# Substitutions in an antibody Fv modelled against a KARI Rossmann domain protein

The target was a bacterial KARI N-terminal Rossmann domain-containing protein: MESSSSSLQVPEYLLGKRVAILGYSRAGQEYAKLLREKEISVVIGLRPVDDSWAKAEDDGFTVKTLWEAVESASIIQVW

The starting Fv, with each chain numbered sequentially: VH: QVQLQQSDAELVKPGASVKISCKASGYSFEGRGMHWVKQKPEQGLEWIGYIVTLIDMIKYNEKFKGKATLTADKSSSTAYMQLNSLTSEDSAVYFCKMKGPEYWGQGTTLTVSS VL: DIVMTQSQKFMSTSLGNRVSVTCKASQNIENAVAWFQQKPGQSPKTLIYSASYRHSGVPDRFTGSGSGTDFTLTINNVQSEDLAEYFCQQELRSPFTFGGGTKLEIK

Predicted starting complex, target first:
């Protein structure tokens, strides 16, 4: 159970950039929270009908539609 | 270090088509937008469109719909822009630019000569 | 469309001086602005991204500031190699528009 944070690294080149995370899987949630902890700007990209939309907002993330998240981002990742 | 290498200058006749390539090395291609930009000395820089291969997303500036077609080959890390029905107004330098790492290709000069 | 305005088309200065190039967005673009340097016959080179972050290899004398609609590129201790045109671009949403450019001349 220990490996999530130790196996996920935040590259220094992400400083000042916006990362779009498409989906809000458990791995995506952990990475998004790690990025936020490192003060990297994160947007969560989801479909409006996705059950996880509310959870992502409750967790304090900006949530946008998939194409809105991609367009505003420097780096796009799927989790 | 990111490098974007574009194809060589083109001299073409009106009505022809041309396909400009942009090969990326030194950085992940898939999760970044590859953008295309047109530059004419008196008209400045114009954004043409982008392609994001990770999710097969392509978007065009409305001004260039029908003029430009963006494609990419993930296996060779190469993006392409095809310009159709060329006129003298299409004579310009065309750049690729990878958003994210924020690097520019060296430019491809297109001359459309009657 | 978001319009990016660089009201200063031309600027002239002397070596060692400080100059500021301005860029105004027609609507709030947060910090989503980049600054580019283009020397004659060359491709643009990224100086600043996200309003204030210096791109790799860019000297400390280049700084970016501002947020929302008003942005500034400041060049301290101007050097002869800074002879170039400087462009801003908004990177928030398409179409990703550019400013008209500011040409810097070194006396």
């Amino acid at each position: 159970m220990e490996s999530s944070s130790s196996s996920l690294q935040v590259p220094e080149y992400l400083l000042g950039k916006r990362v779009a995370i498409l989906g809000y899987s458990r791995a995506g949630q952990e990475y998004a929270k790690l990025l936020r902890e490192k003060e990297i700007s994160v947007v969560i990209g989801l479909r409006p009908v996705d059950d996880s939309w509310a959870k992502a907002e409750d967790d304090g993330f900006t949530v946008k539609t998939l194409w809105e998240a991609v367009e505003s981002a420097s780096i796009i990742q799927v989790w | 270090q990111v490098q974007l290498q574009q194809s060589d200058a083109e001299l073409v006749k009106p009505g022809a088509s041309v396909k400009i390539s942009c090969k990326a090395s030194g950085y992940s291609f898939e999760g970044r937008g590859m953008h295309w930009v047109k530059q004419k000395p008196e008209q400045g820089l114009e954004w043409i469109g982008y392609i994001v291969t990770l999710i097969d997303m392509i978007k065009y500036n409305e001004k260039f719909k029908g003029k430009a077609t963006l494609t990419a080959d993930k296996s060779s890390s190469t993006a392409y822009m095809q310009l159709n029905s060329l006129t003298s107004e299409d004579s310009a330098v065309y750049f690729c630019k990878m958003k994210g790492p924020e690097y520019w290709g060296q430019g491809t000069t297109l001359t459309v000569s009657s | 469309d978001i319009v990016m305005t660089q009201s200063q088309k031309f600027m002239s200065t002397s070596l060692g001086n400080r100059v500021s190039v301005t860029c105004k967005a027609s609507q709030n673009i947060e910090n989503a602005v980049a600054w580019f340097q283009q020397k004659p016959g060359q491709s643009p080179k990224t100086l600043i991204y996200s309003a204030s972050y210096r791109h790799s290899g860019v000297p400390d004398r280049f700084t970016g500031s501002g947020s929302g609609t008003d942005f500034t590129l400041t060049i301290n201790n101007v050097q002869s190699e800074d002879l170039a045109e400087y462009f801003c671009q908004q990177e928030l949403r398409s179409p990703f528009t550019f400013g008209g450019g500011t040409k810097l001349e070194i006396k």

Every structure and effect on binding reported here came from computation, not experiment.

Design 1. The starting Fv received two heavy-chain substitutions, H:leucine 54 to tyrosine and H:isoleucine 55 to histidine, and predicted affinity fell sharply. (H: and L: mark the antibody's heavy and light chains; unprefixed residues are the target's.) In CDR-H2, H:Leu54 had rested against Ile76 and Val78, and H:Ile55 against Leu22 and Val70. The variant could not be placed reliably, perhaps because larger, more polar rings suited this aliphatic patch poorly.

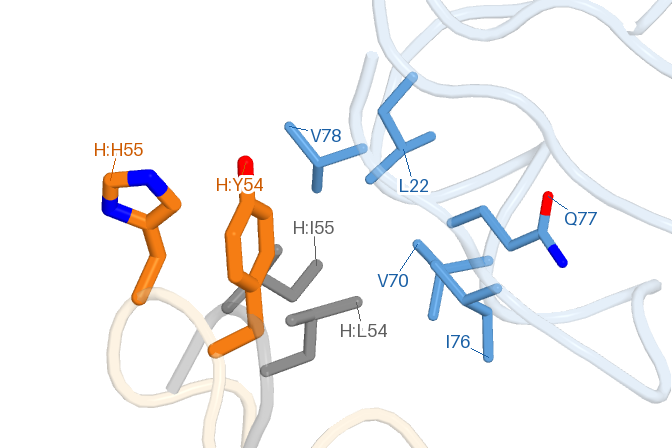
H:Leu54 to tyrosine and H:Ile55 to histidine, laid onto the earlier pose near Leu22, Val70, Ile76 and Val78, with old side chains gray, new ones orange and target residues blue. Dashes in these pictures mark polar contacts in a single prediction; the text counts only contacts that most of the models share.

Design 2. Combining H:tyrosine 27 to tryptophan, L:glutamate 91 to serine and L:serine 94 to isoleucine made binding far less likely, by the model. H:Trp27 and L:Ser91 offered little contact. L:Ile94 reached Trp67 and bonded to Glu71 through its backbone, but lacked serine's hydroxyl. H:Lys59 and H:Lys99 also lost their bonds to Glu71, suggesting that nonpolar packing was a poor exchange for this polar network.

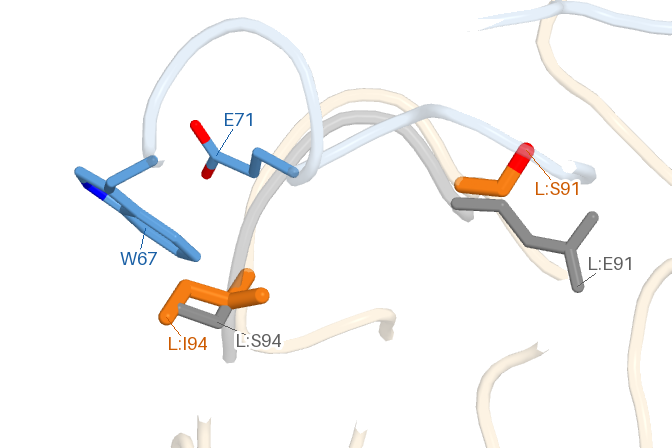
L:Ser94 to isoleucine and L:Glu91 to serine, with Trp67 and Glu71.

Design 3. The substitutions H:leucine 54 to tyrosine, H:glycine 100 to asparagine and L:serine 94 to aspartate were predicted to destabilize the complex severely. No dependable pose emerged. The backbone of H:Gly100 had hydrogen-bonded to Lys17, and L:Ser94 to Glu71. An aspartate beside that glutamate could have been repelled, although any of the three changes might have been responsible.

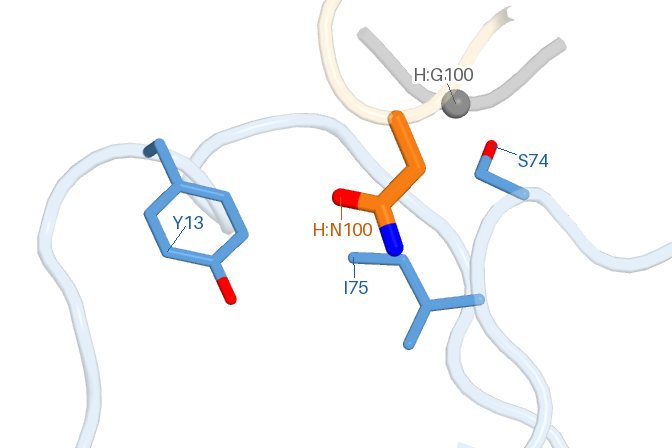
H:Gly100 to asparagine, laid onto the earlier pose near Tyr13, Ser74 and Ile75.

Design 4. With H:isoleucine 55 to aspartate and H:glycine 100 to alanine, the modelled interface deteriorated greatly. The binding geometry was uncertain. Burying a carboxylate against Leu22 and Val70 would be costly, and even a methyl group might have disturbed the CDR-H3 backbone beside Lys17.

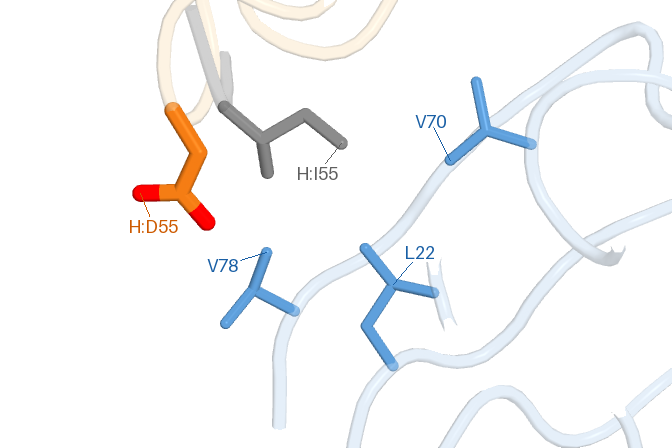
H:Ile55 to aspartate, with Leu22, Val70 and Val78.

Design 5. Changing H:tyrosine 50 to alanine and L:leucine 92 to threonine lowered predicted affinity. L:92 was peripheral with either side chain, whereas H:Ala50 gave up the tyrosine's hydrogen bond to Glu71. The H:Lys59 salt bridge and some packing by H:Ile55 and H:Met57 also disappeared, so the ring may have supported its CDR-H2 neighbours.

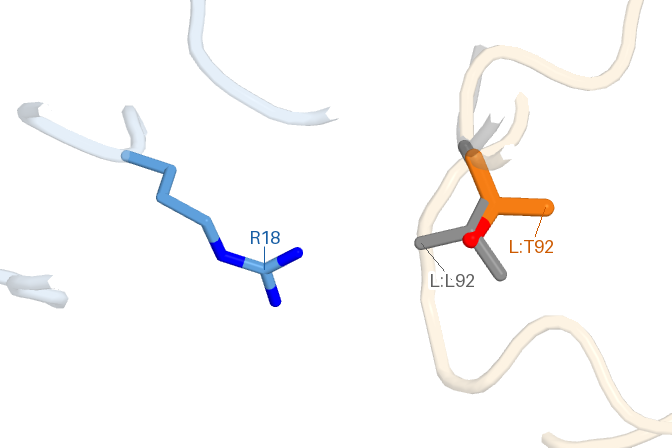
L:Leu92 to threonine, with Arg18.

Design 6. A design carrying H:tyrosine 27 to tryptophan, L:tyrosine 53 to asparagine and L:serine 94 to tyrosine was much less likely to bind, by the model. Its position on the target was unresolved. Plausibly, asparagine could not replace the ring of L:Tyr53 over Leu15 and Gly16, or tyrosine was too large for the serine's place beside Glu71.

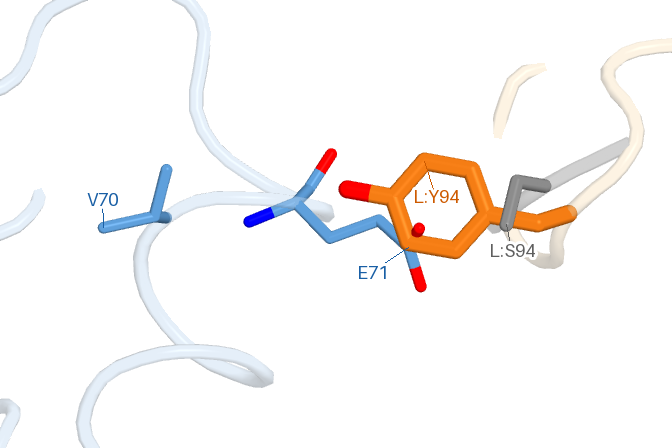
L:Ser94 to tyrosine, laid onto the earlier pose near Val70 and Glu71.

Design 7. When H:isoleucine 55 to valine was paired with L:isoleucine 29 to valine, predicted affinity rose. H:Val55 remained branched and nonpolar but only grazed Leu22, Val70 and Val78, and L:29 had no persistent target contact before or after. The contacts did not explain the gain. This design replaced the starting Fv as the running best.

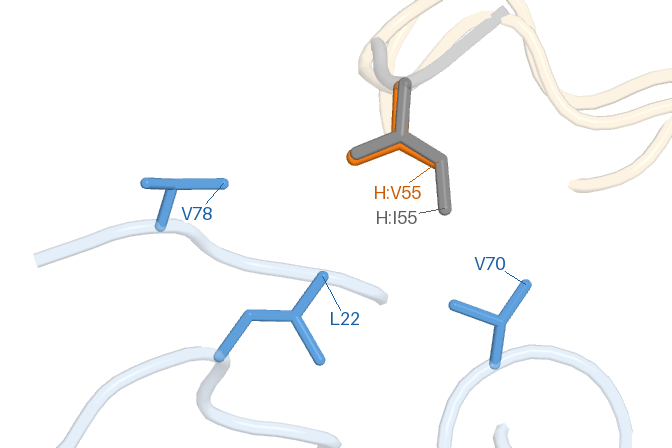
H:Ile55 to valine, with Leu22, Val70 and Val78.

Design 8. The modelled interface improved with H:glycine 33 to alanine, L:alanine 32 to leucine and L:valine 33 to leucine. None of the original residues had held a steady contact. Now L:Leu32 in CDR-L1 lay against Ser72, H:Ala33 brushed Ile76, and H:Leu54 extended its packing to Gln77, while L:Leu33 stayed off the target. Modest additions of bulk may have filled gaps, and all three were carried into the running best.

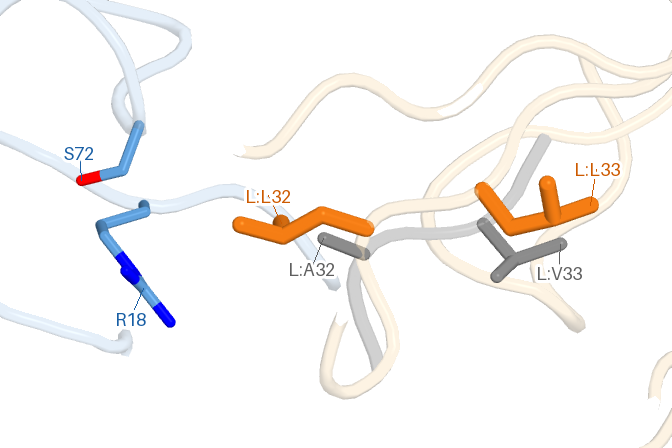
L:Ala32 to leucine and L:Val33 to leucine, with Arg18 and Ser72.

Design 9. Introducing H:glycine 100 to threonine and L:leucine 92 to isoleucine brought a steep fall in predicted affinity. L:92 remained marginal. H:Thr100 packed against Tyr13, Ser74 and Ile75 and bonded to the Ser74 backbone, while other CDR-H3 residues took over Lys17. However, H:Tyr50 and H:Lys99 released Glu71, and L:Leu32 left Ser72. The new contacts apparently came at the expense of more valuable ones.

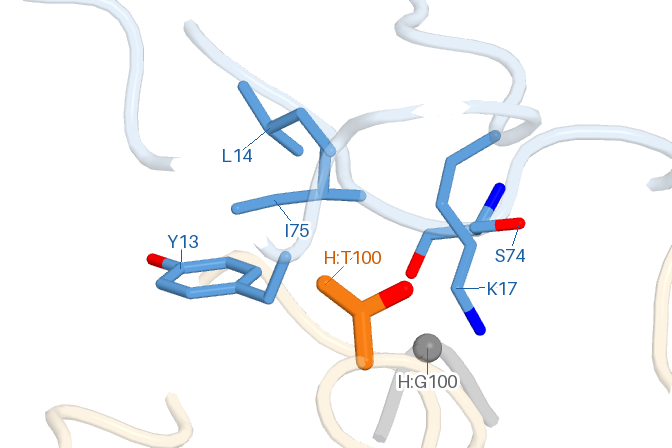
H:Gly100 to threonine, with Tyr13, Lys17, Ser74 and Ile75.

Design 10. Together, H:glycine 31 to tyrosine, H:methionine 57 to leucine and L:serine 94 to arginine were predicted to destabilize the complex strongly. No convincing arrangement was found. H:Gly31 had paired backbone to backbone with Ile76, H:Met57 had covered Trp67 and Val70, and L:Ser94 had bonded to Glu71 through both backbone and side chain. Added bulk or branching could have upset any of these fits, despite arginine's complementary charge.

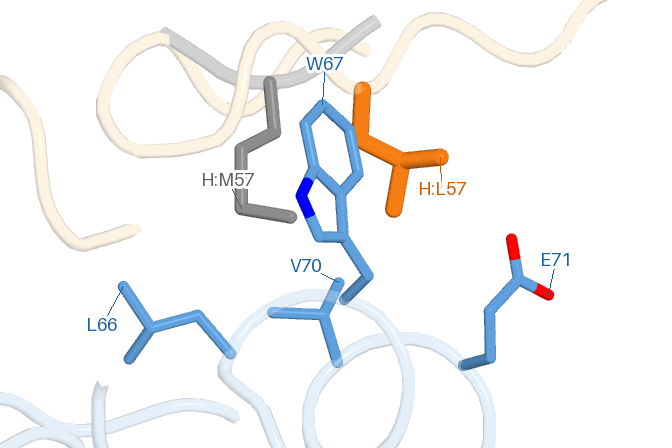
H:Met57 to leucine, with Leu66, Trp67, Val70 and Glu71.

Design 11. The pair H:valine 55 to histidine and L:leucine 32 to valine left the Fv far less likely to bind, by the model. The pose was again unreliable. In the running best, H:Val55 packed against Leu22, where a polar ring seemed ill suited, and the shorter L:Val32 may have failed to reach Ser72.

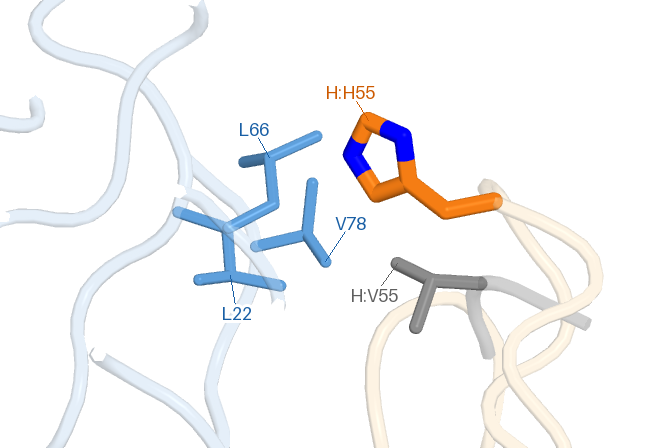
H:Val55 to histidine, with Leu22, Leu66 and Val78.

Design 12. Predicted affinity dropped markedly after H:glycine 31 to arginine and H:lysine 99 to aspartate. The model gave no trustworthy placement. Arginine may have hindered the close backbone approach to Ile76, and aspartate could not donate the hydrogen bond that H:Lys99 had made to the Glu71 backbone.

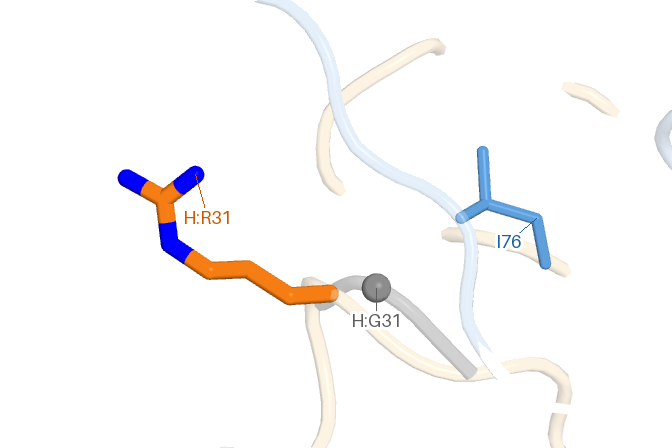
H:Gly31 to arginine, laid onto the earlier pose near Ile76.

Design 13. Two substitutions, H:tyrosine 50 to asparagine and L:tyrosine 49 to asparagine, made the modelled interface deteriorate badly. The framework residue L:Tyr49 had covered Gly16 and Lys17 and bonded to the Leu15 backbone; asparagine made only a bond to the Gly16 backbone. H:Asn50 lost Glu71, as did H:Lys59 and H:Lys99. A short amide evidently lacked the reach and surface of tyrosine at one or both sites.

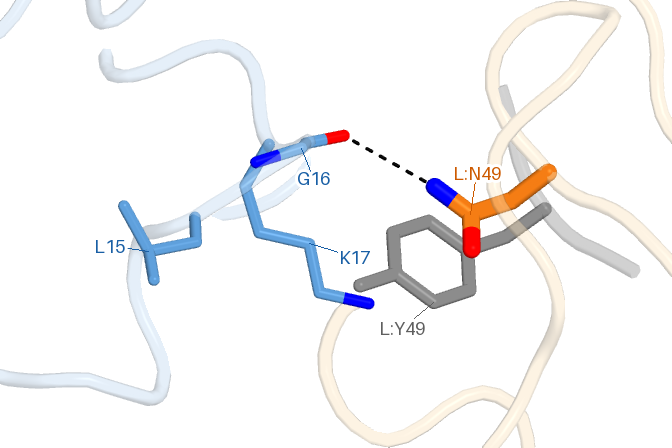
L:Tyr49 to asparagine, with Leu15, Gly16 and Lys17.

Design 14. For H:tyrosine 27 to leucine, H:lysine 59 to glutamine and L:leucine 92 to phenylalanine, the prediction was a greatly destabilized complex. Its geometry remained doubtful. In the running best, H:Tyr27 met Tyr13, and H:Lys59 lay along Trp67 while pairing with Glu71. Neutral glutamine could not form that salt bridge, one possible cause among the three changes.

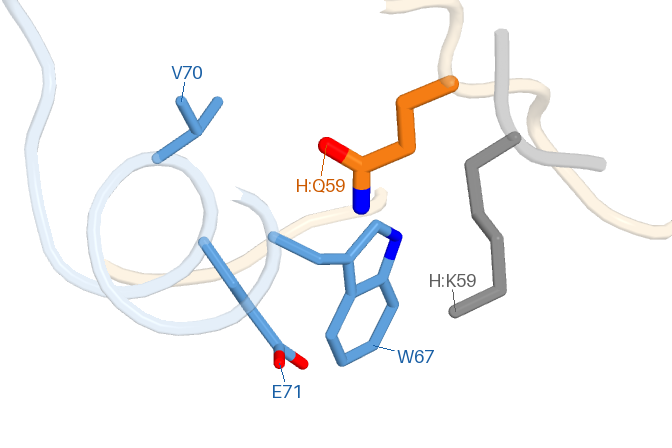
H:Lys59 to glutamine, with Trp67, Val70 and Glu71.

Design 15. Substituting H:lysine 99 to asparagine and L:arginine 93 to histidine sharply reduced predicted affinity. L:93 only skimmed Glu71 in either form. H:Asn99 lost the bond to the Glu71 backbone, and its own backbone bonded to Lys17 in place of H:Gly100. H:Tyr50 also left Glu71. As in design 9, CDR-H3 seemed to have rearranged, and new contacts with Tyr13 and Lys17 did not compensate.

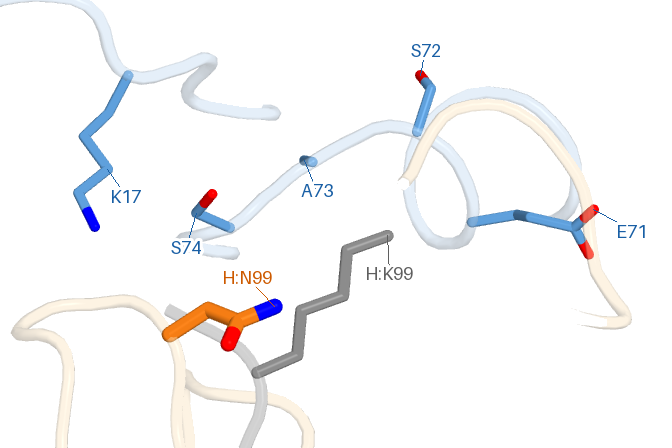
H:Lys99 to asparagine, with Lys17, Glu71, Ser72, Ala73 and Ser74.

Design 16. By the model, H:arginine 32 to glycine with L:leucine 32 to tyrosine made binding much less likely. H:Gly32 forfeited packing against Ile75. L:Tyr32 exchanged Ser72 for packing and a hydrogen bond with Arg18, but the salt bridge from L:Glu30 to Arg18 vanished, as did the H:Lys99 bond to Glu71. The ring may have displaced a better partner for the arginine.

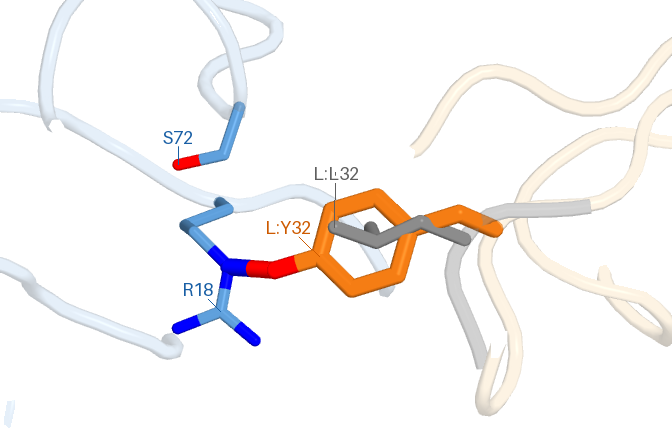
L:Leu32 to tyrosine, with Arg18 and Ser72.

Design 17. The modelled interface deteriorated substantially with H:isoleucine 58 to threonine and L:leucine 92 to phenylalanine. H:58 only grazed Trp67 before and after, and L:Phe92 lost the leucine's faint contacts with Glu71 and Ser72. These local changes hardly explained the result, though the loss of the H:Tyr50 hydrogen bond to Glu71 suggested an indirect effect.

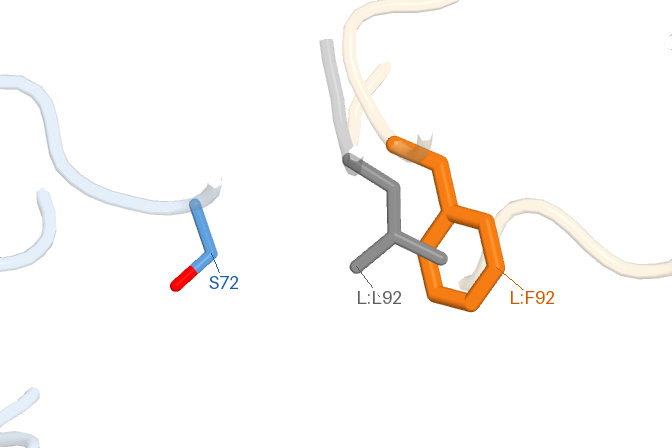
L:Leu92 to phenylalanine, with Ser72.

Design 18. The substitutions H:lysine 99 to arginine and H:proline 101 to valine were predicted to stabilize the complex. Where lysine had bonded to the backbone of Glu71 alone, H:Arg99 engaged those of Glu71, Ser72 and Ala73. Its guanidinium, with several hydrogen-bond donors, probably suited the carbonyls exposed at this helix end. H:Val101, like proline, only brushed Lys17, although a contribution through loop shape could not be excluded. Both were retained.

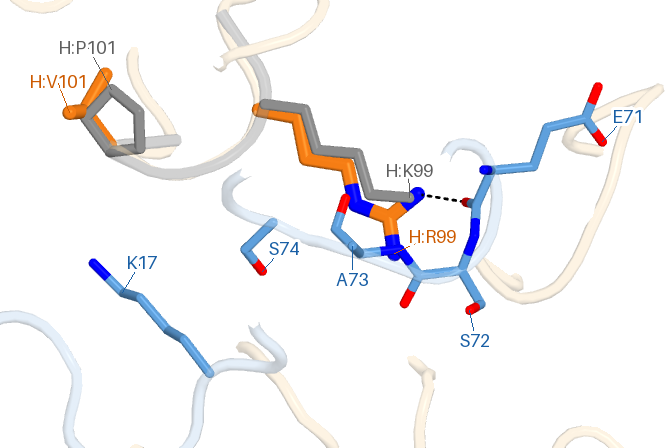
H:Lys99 to arginine and H:Pro101 to valine, with Lys17, Glu71, Ser72, Ala73 and Ser74.

Design 18 was the overall best and carried the substitutions of designs 7, 8 and 18. Its interface was modelled with confidence, and its predicted affinity was far above that of the starting Fv.

The final sequence: VH: QVQLQQSDAELVKPGASVKISCKASGYSFEGRAMHWVKQKPEQGLEWIGYIVTLVDMIKYNEKFKGKATLTADKSSSTAYMQLNSLTSEDSAVYFCKMRGVEYWGQGTTLTVSS VL: DIVMTQSQKFMSTSLGNRVSVTCKASQNVENLLAWFQQKPGQSPKTLIYSASYRHSGVPDRFTGSGSGTDFTLTINNVQSEDLAEYFCQQELRSPFTFGGGTKLEIK

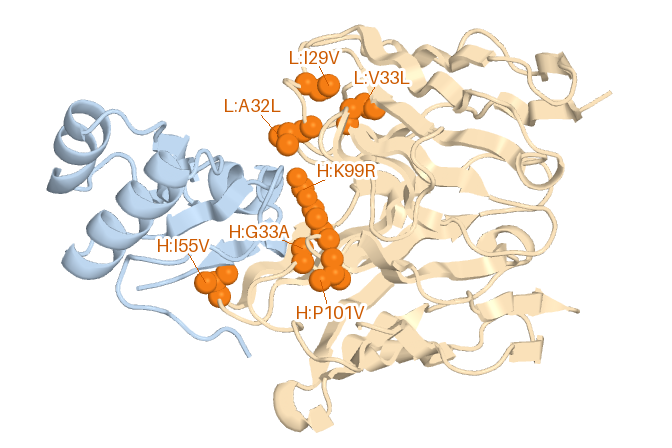
The whole final complex, with the target pale blue, the binder pale orange and side chains that differ from the start as orange spheres.

Because substitutions were always combined, the preferences of single positions remained inferences. The predictions favored, above all, an intact network around Glu71: tyrosine at H:50, a cation at H:59, small polar serine at L:94 and L:Phe96 packed alongside, with arginine at H:99 bonding to the backbone of residues 71 to 73. They favored aliphatic side chains at H:54, H:55 and H:57 (leucine, valine and methionine) over Leu22, Trp67, Val70, Ile76 and Val78, and glycine at H:31 and H:100, where the backbone made the bonds. On the light chain, they favored tyrosines at L:49 and L:53 over the Leu15 to Lys17 loop, leucine at L:32 against Ser72, and glutamate at L:30 pairing with Arg18 and Lys64. They argued against polar or charged groups at H:55, bulk or negative charge at L:94, short side chains at H:50 or H:99, and new contacts gained at the cost of the bonds to Glu71.